The target is a plasmid stabilization protein from Moraxella.

Target sequence: MYTIEFDPDYEQELEFILTGIVLDYTVAYAEKIVAIIDDTIQTLKHQPKLFAIYADVPMYRKFLIDGKYAIFYIANDDAKTVRIVHIFPAVRDLPYLLQ

Starting nanobody, numbered sequentially along the chain: QVQLQESGGGLVQPGGSLRLSCTASESIRNIAMVGWYRQISGKERELVARILLRRDFRDYSDSVKGRFTITRDNTKNTVYLQMNSLKRGDTAVYYCNAYTIRGGTLTEIWGQGTQVTVSS

Predicted complex (target, then binder):
């Protein structure tokens, strides 16, 4: 139903996170994180408003991956798109990082 | 899809050296990570060396530290494995592996492998 778009910022942030996981943990864990992200994004194709609006930056909706990473996206009903805009570790300074 | 081609394998005596090459069909600037793995007969494939291309960080298995060096040449889209002080236990098929991120998807790619034989 909805088309998925990825911002270049998200892609760079994902690469940085995944390579950090490989350094600190394992390639297998990096693959697990990617698999969870992919499954969630497939769900968003049919349920673009599944996750709550992020109160601090209400243009975004947010979901967590493995309790450790926050993904931010915008659902656009007029364009029928879900635009994946950021991924960050789930830390307390998220509003600053989203500016 | 990115394709990987290994070369440089062969027969070498103990104490000798070989340089393996892994050439990508596209610019390696689009590749997040390249690794060399090996499969010793009767064993599972194991990591030998890995380079995180955007961080320029290199990681080695304990069994090859100080003997093997992973390097890259962006102009040739090639990652090298310099193998010095080779031992009979280094005999294996060596595989190049890469991870790319495209459209938010992590994709794993393997080469076909190159045989390295260390024998007198």
């Amino acid at each position: 139903m909805y088309t998925i778009e990825f911002d270049p910022d998200y892609e760079q942030e994902l690469e940085f996170i995944l390579t950090g996981i490989v350094l600190d943990y394992t390639v297998a864990y990096a693959e697990k994180i990617v698999a969870i992200i992919d499954d969630t994004i497939q769900t968003l194709k049919h349920q673009p408003k599944l996750f709550a609006i992020y109160a601090d930056v209400p243009m975004y909706r947010k979901f967590l991956i493995d309790g450790k990473y926050a993904i931010f996206y915008i659902a656009n009903d007029d364009a029928k798109t879900v635009r994946i805009v950021h991924i960050f570790p789930a830390v307390r300074d998220l509003p600053y990082l989203l500016q | 899809q990115v394709q990987l081609q290994e070369s440089g394998g062969g027969l070498v005596q103990p104490g000798g050296s070989l340089r393996l090459s892994c050439t990508a069909s596209e610019s390696i600037r689009n590749i997040a990570m390249v690794g060399w793995y090996r499969q010793i007969s009767g064993k599972e494939r194991e990591l030998v060396a890995r380079i995180l291309l955007r961080r320029d960080f290199r990681d080695y298995s304990d069994s090859v530290k100080g003997r093997f060096t992973i390097t890259r040449d962006n102009t040739k889209n090639t990652v090298y494995l310099q193998m010095n002080s080779l031992k009979r236990g280094d005999t294996a098929v060596y595989y190049c592996n890469a991870y790319t991120i495209r459209g938010g998807t992590l994709t794993e790619i393997w080469g076909q492998g190159t045989q390295v034989t260390v024998s007198s």

All structures and binding effects here are computed, and only experiments could confirm them.

The first mutant combines p.Leu52Asp, p.Arg55Thr and p.Leu106Glu, and is predicted to bind worse than the starting nanobody. It has no reliable pose, so we can only ask what it gives up. In CDR2, Leu52 rests on target Leu23, while Arg55 lies against target Phe16 and hydrogen-bonds to Thr19. In CDR3, Leu106 covers target Leu18 and Val34. Two carboxylates facing such greasy surfaces are a plausible liability.

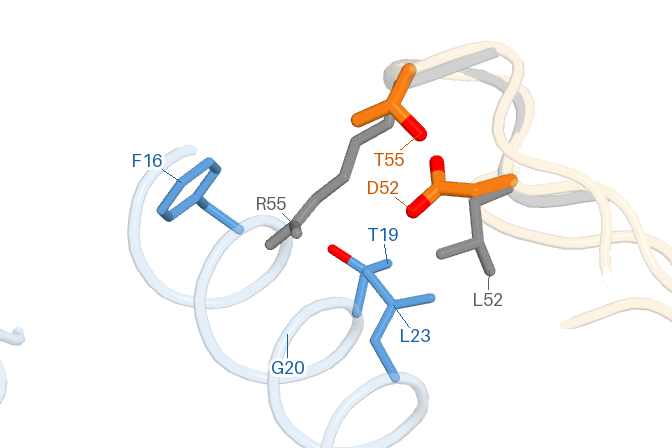
Mutations p.Arg55Thr and p.Leu52Asp overlaid on the earlier pose near target Phe16, Thr19 and Leu23, with old side chains gray, new ones orange and target residues blue. These views use one predicted model apiece and draw its polar contacts as dashes; the text counts only contacts that most of the models share.

With p.Arg55Ile and p.Ile101Tyr, computed binding goes down, and the placement is again uncertain. Isoleucine cannot make Arg55's side-chain hydrogen bond, and tyrosine may be too bulky where CDR3's Ile101 meets target Leu14, Glu15 and Leu18. We keep the starting design.

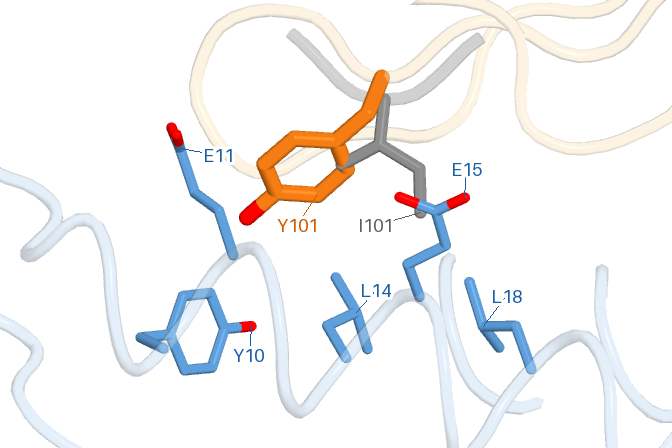
Mutation p.Ile101Tyr overlaid on the earlier pose near target Leu14, Glu15 and Leu18.

The pair p.Phe57His and p.Gly104Thr is predicted to be strongly beneficial. His57 in CDR2 touches target Leu23 just as the phenylalanine did, so CDR3 is the likelier source. Gly104 only grazed target Leu14, whereas Thr104 reaches Phe6, Ile37 and Asp38 and hydrogen-bonds to the aspartate. A methyl and a hydroxyl suit that mixed patch. The backbone of binder Gly103 also gains a hydrogen bond to target Tyr10. This becomes the best design so far.

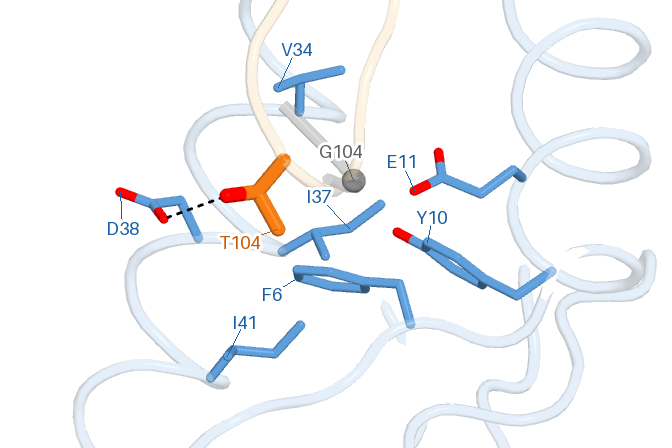
Mutation p.Gly104Thr among target Phe6, Ile37 and Asp38.

Adding p.Ile101Leu and p.Arg102Gly is predicted to be deleterious, and neither is kept. Leu101 has the same partners as the isoleucine, and Arg102 had only brushed target Glu11. The neighboring Gly103 loses its backbone hydrogen bond to Glu11, but the contacts give no clear explanation.

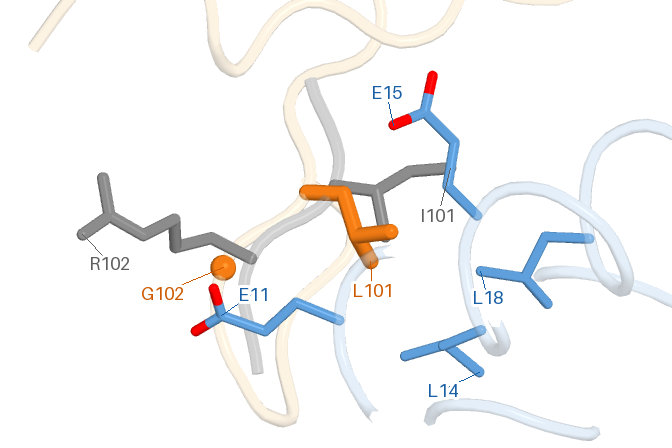
Mutations p.Ile101Leu and p.Arg102Gly beside target Glu11, Leu14, Glu15 and Leu18.

When p.Ile101Leu comes with p.Arg50Ser, computed binding falls sharply and no dependable complex emerges. Arg50 in CDR2 leans on target Val22, which serine is probably too short to reach, though the two effects cannot be separated.

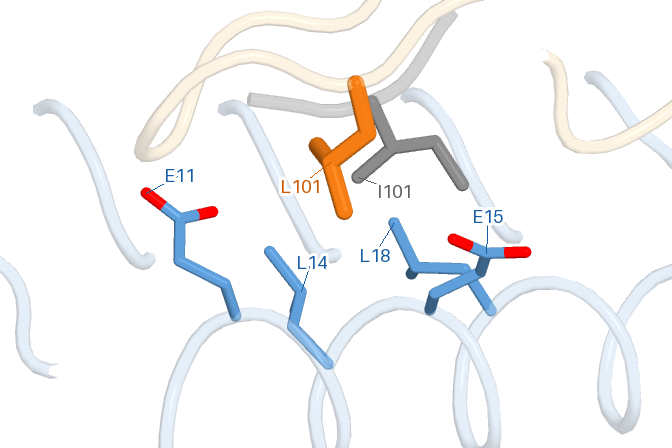
Mutation p.Ile101Leu overlaid on the earlier pose near target Leu14, Glu15 and Leu18.

The mutant carrying p.Leu52Arg and p.Tyr99Thr is predicted to bind much worse than the best design so far. Its pose is unresolved, but both mutations disturb nonpolar contacts: one brings a charge toward target Leu23, and the other removes the CDR3 ring lying on target Val27.

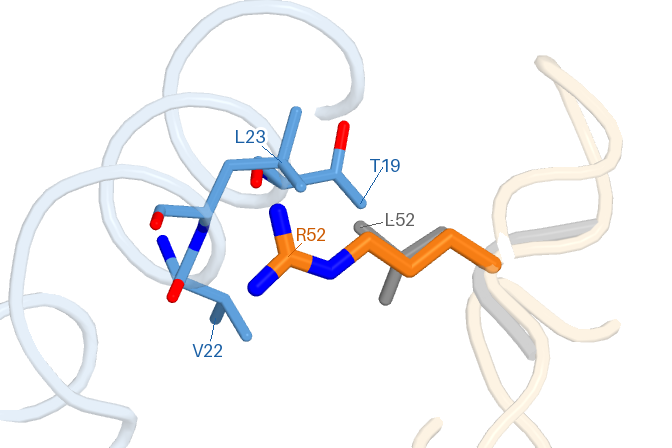
Mutation p.Leu52Arg overlaid on the earlier pose near target Thr19, Val22 and Leu23.

Together, p.Thr100Glu, p.Arg102Gly and p.Gly103Pro are predicted to be neutral and are not retained. Binder residue 100 stays off the interface, and Gly102 just skims target Leu14. Pro103 adds a contact with target Phe6 and preserves the backbone bond to Tyr10, though not the one to Glu11. Meanwhile Ile101 loses target Leu14 and Thr104 loses target Ile37, so gains and losses may cancel.

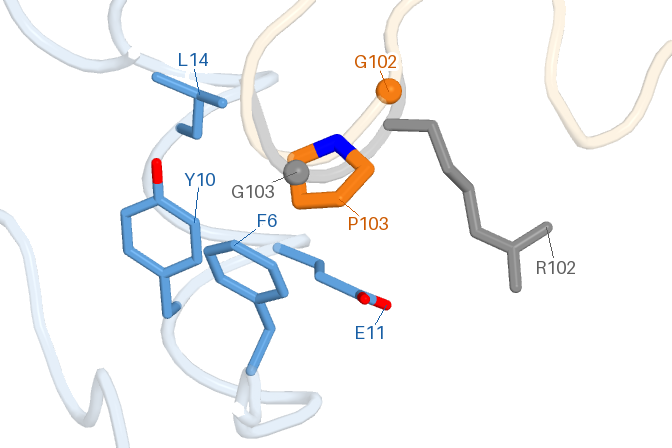
Mutations p.Gly103Pro and p.Arg102Gly beside target Phe6, Tyr10, Glu11 and Leu14.

For p.Arg55Asn with p.Gly103Ser, the prediction is strongly deleterious, with no trustworthy binding geometry. In the best design so far, Arg55 stretches across target Phe16, Thr19 and Leu23, hydrogen-bonding to Thr19 and the Phe16 backbone. Asparagine is unlikely to span all that. Serine might also disturb the loop where Gly103 bonds to the target.

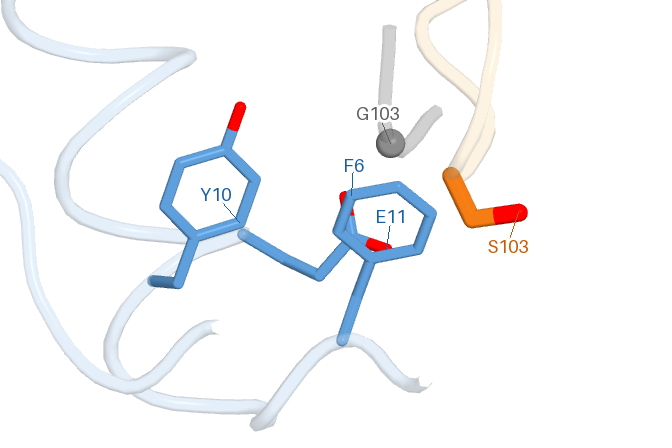
Mutation p.Gly103Ser overlaid on the earlier pose near target Phe6, Tyr10 and Glu11.

Mutations p.Arg54Lys and p.Thr104His send computed binding far down. Lys54 in CDR2 preserves the salt bridge to target Glu15, and His104 actually touches more than threonine did, adding target Tyr10, Leu14 and Val34. Yet binder Arg55 loses its hold on target Thr19 and Leu23. Perhaps the larger ring shifts the nanobody, so that extra contacts in one loop cost contacts in another.

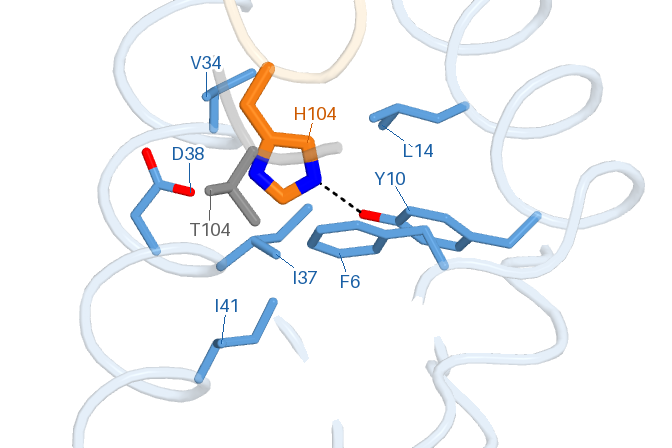
Mutation p.Thr104His among target Phe6, Tyr10, Leu14, Val34 and Asp38.

A mutant with p.Ala32Tyr, p.Arg55Asn and p.Arg102Lys is predicted to bind far worse. It cannot be placed with confidence, so we learn little about tyrosine in CDR1, where Ala32 touches target Glu15. Lysine is a conservative change at a marginal contact. Suspicion falls on losing Arg55, since every mutant replacing it has lacked a reliable pose, although always alongside other mutations.

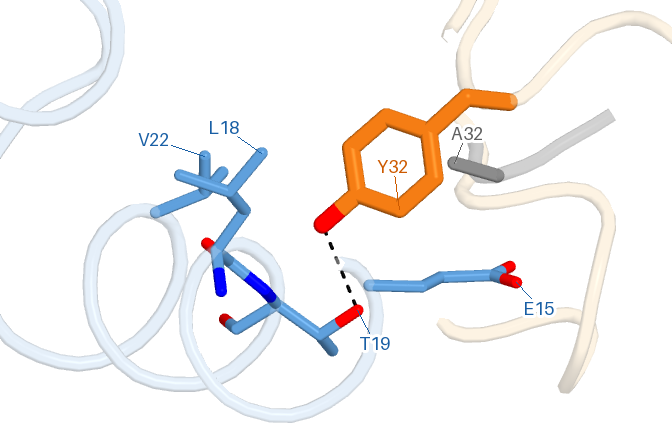
Mutation p.Ala32Tyr near target Glu15, Leu18, Thr19 and Val22.

Combining p.Asn30Asp with p.Arg102Gly is predicted to be beneficial, giving a new best design so far. The contacts do not show why. Residue 30 in CDR1 makes no persistent target contact in either form, and residue 102 trades a glancing touch on target Glu11 for one on Leu14. The Gly103 bond to target Glu11 and the Thr104 contact with target Ile37 even disappear. Gly102 has now appeared with worse, unchanged and better predictions, so it cannot simply take the credit.

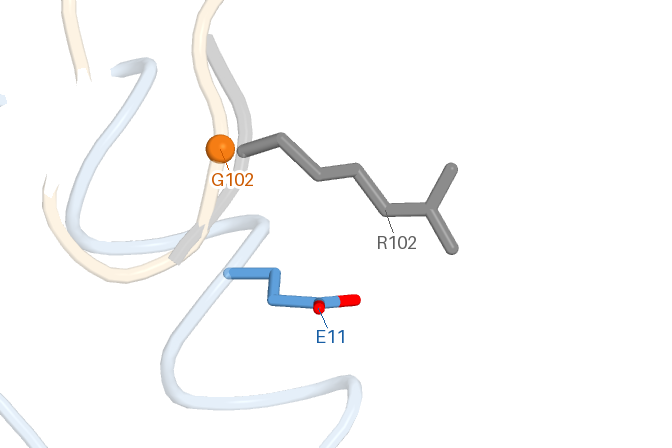
Mutation p.Arg102Gly beside target Glu11.

On that background, p.Ala32Phe, p.Arg54Leu and p.Gly103Pro raise computed binding, and all three are carried forward. Where alanine touched only target Glu15, Phe32 also covers Leu18, Thr19 and Val22, a largely nonpolar stretch of helix that suits a ring. Leu54 gives up the salt bridge but lies against target Glu15 and Phe16. Pro103 picks up target Phe6 while keeping the Tyr10 backbone bond. Nearby, binder Met33 and Arg50 leave target Val22, and Leu52 joins it. Better nonpolar packing is the likely gain, but no single mutation is isolated.

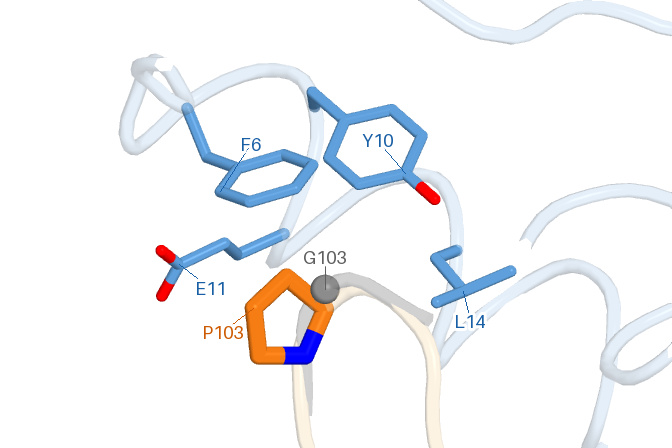
Mutation p.Gly103Pro beside target Phe6, Tyr10, Glu11 and Leu14.

The set p.Phe32Gln, p.Leu52Val and p.Leu54Ile is predicted to be strongly deleterious. Gln32 hydrogen-bonds to target Glu15 but abandons Leu18, Thr19 and Val22. Val52 exchanges target Val22 for Thr19, while Ile54 keeps the leucine's partners. Binder Met33 moves onto target Thr19 and Val22, but apparently neither this nor the new hydrogen bond makes up for the missing ring.

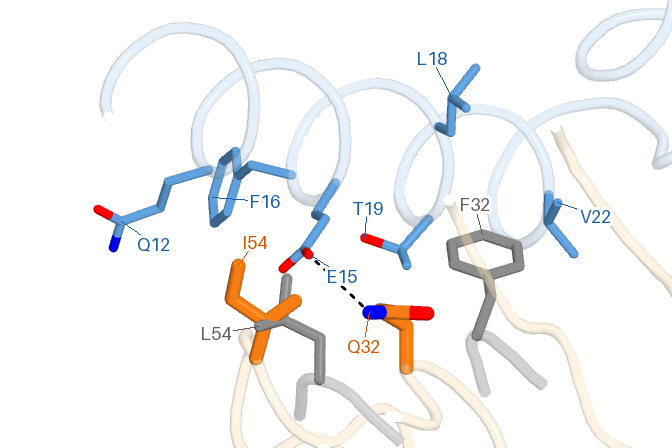
Mutations p.Phe32Gln and p.Leu54Ile near target Glu15, Phe16, Leu18, Thr19 and Val22.

With p.Leu53Ile and p.Ile101Leu, computed binding is essentially unchanged, and the best design so far stands. Residue 53 in CDR2 has no lasting contact, and Leu101 meets target Glu15 and Leu18 as isoleucine does. Leucine thus seems tolerated here, which suggests that the earlier declines involving it depended on the accompanying mutations or the background.

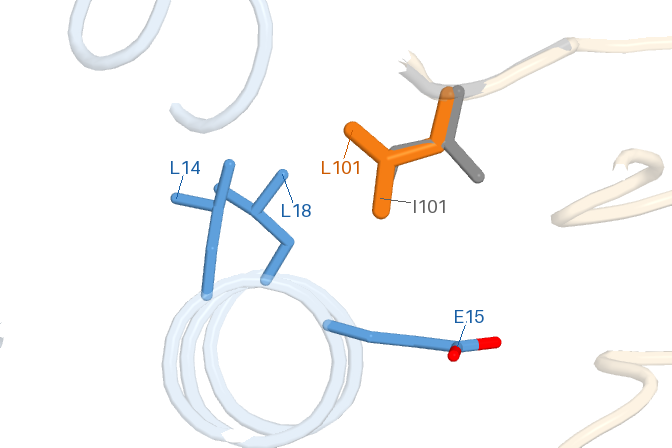
Mutation p.Ile101Leu beside target Leu14, Glu15 and Leu18.

Introducing p.Leu54Ser, p.Gly102Leu and p.Pro103Asn gives a mutant predicted to bind much worse. Ser54 no longer reaches target Phe16, and Leu102 finds no stable partner. Asn103 still touches target Phe6 but loses the backbone bond to Tyr10, possibly because the loop changes shape without its glycine and proline.

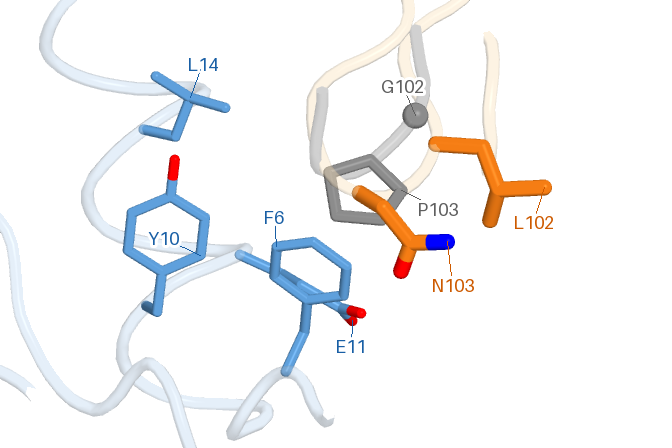
Mutations p.Pro103Asn and p.Gly102Leu near target Phe6, Tyr10, Glu11 and Leu14.

The combination of p.Met33Ile and p.Thr100Lys is predicted to be deleterious. Ile33 in CDR1 contacts target Val22 instead of Val27, and Lys100 stays clear of the target. Binder Leu54 loses target Phe16, and binder Glu108 comes close to target Glu31. That lost packing and the meeting of like charges could account for the decline.

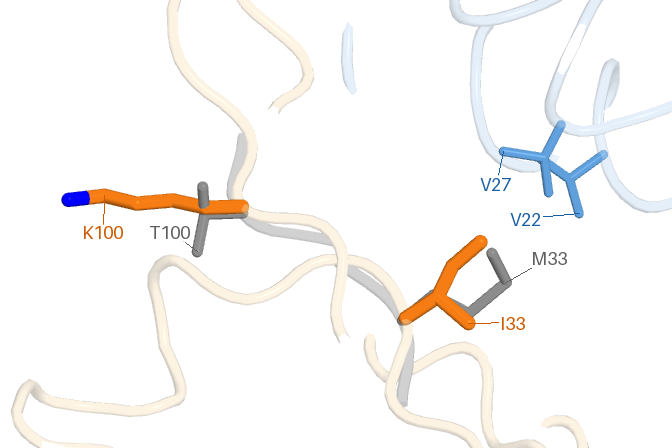
Mutations p.Met33Ile and p.Thr100Lys shown with target Val22 and Val27.

The best design overall carries p.Asn30Asp, p.Ala32Phe, p.Arg54Leu, p.Phe57His, p.Arg102Gly, p.Gly103Pro and p.Gly104Thr. It is predicted to bind far better than the start, with a confidently modelled interface.

Final sequence: QVQLQESGGGLVQPGGSLRLSCTASESIRDIFMVGWYRQISGKERELVARILLLRDHRDYSDSVKGRFTITRDNTKNTVYLQMNSLKRGDTAVYYCNAYTIGPTTLTEIWGQGTQVTVSS

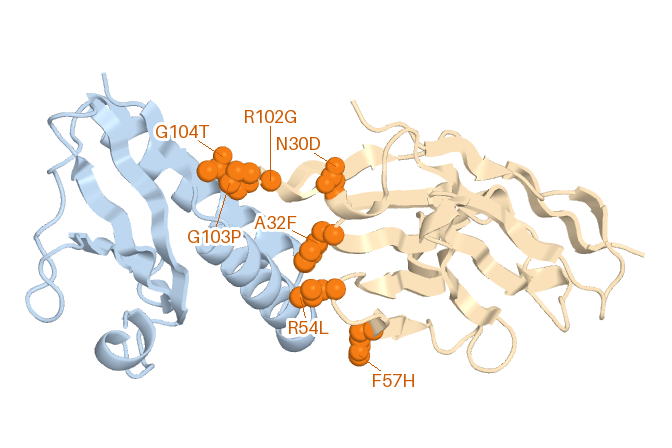
The final complex, with the target pale blue, the nanobody pale orange and side chains that differ from the start as orange spheres.

For this target, the predictions favor broad nonpolar coverage of the helical surface, with a few well-placed hydrogen bonds. On the binder, that means phenylalanine at 32 over target Leu18, Thr19 and Val22, and aliphatic side chains at 52, 54, 101 and 106 against target Leu23, Phe16, Leu18 and Val34, respectively. Met33 and Tyr99 cover target Val27, His57 touches target Leu23, and the long Arg55 stays beside target Phe16. In CDR3, the favored arrangement is a compact Gly102, Pro103 and Thr104, touching target Phe6 and hydrogen-bonding to Tyr10 and Asp38. The salt bridge to target Glu15 appears dispensable.

The predictions argue against charges at binder positions 52 and 106, replacing Arg55, small or polar substitutes for Phe32 and Leu54, and bulky rings at 101 or 104. Because every mutant changed several residues, these preferences remain inferences from combinations.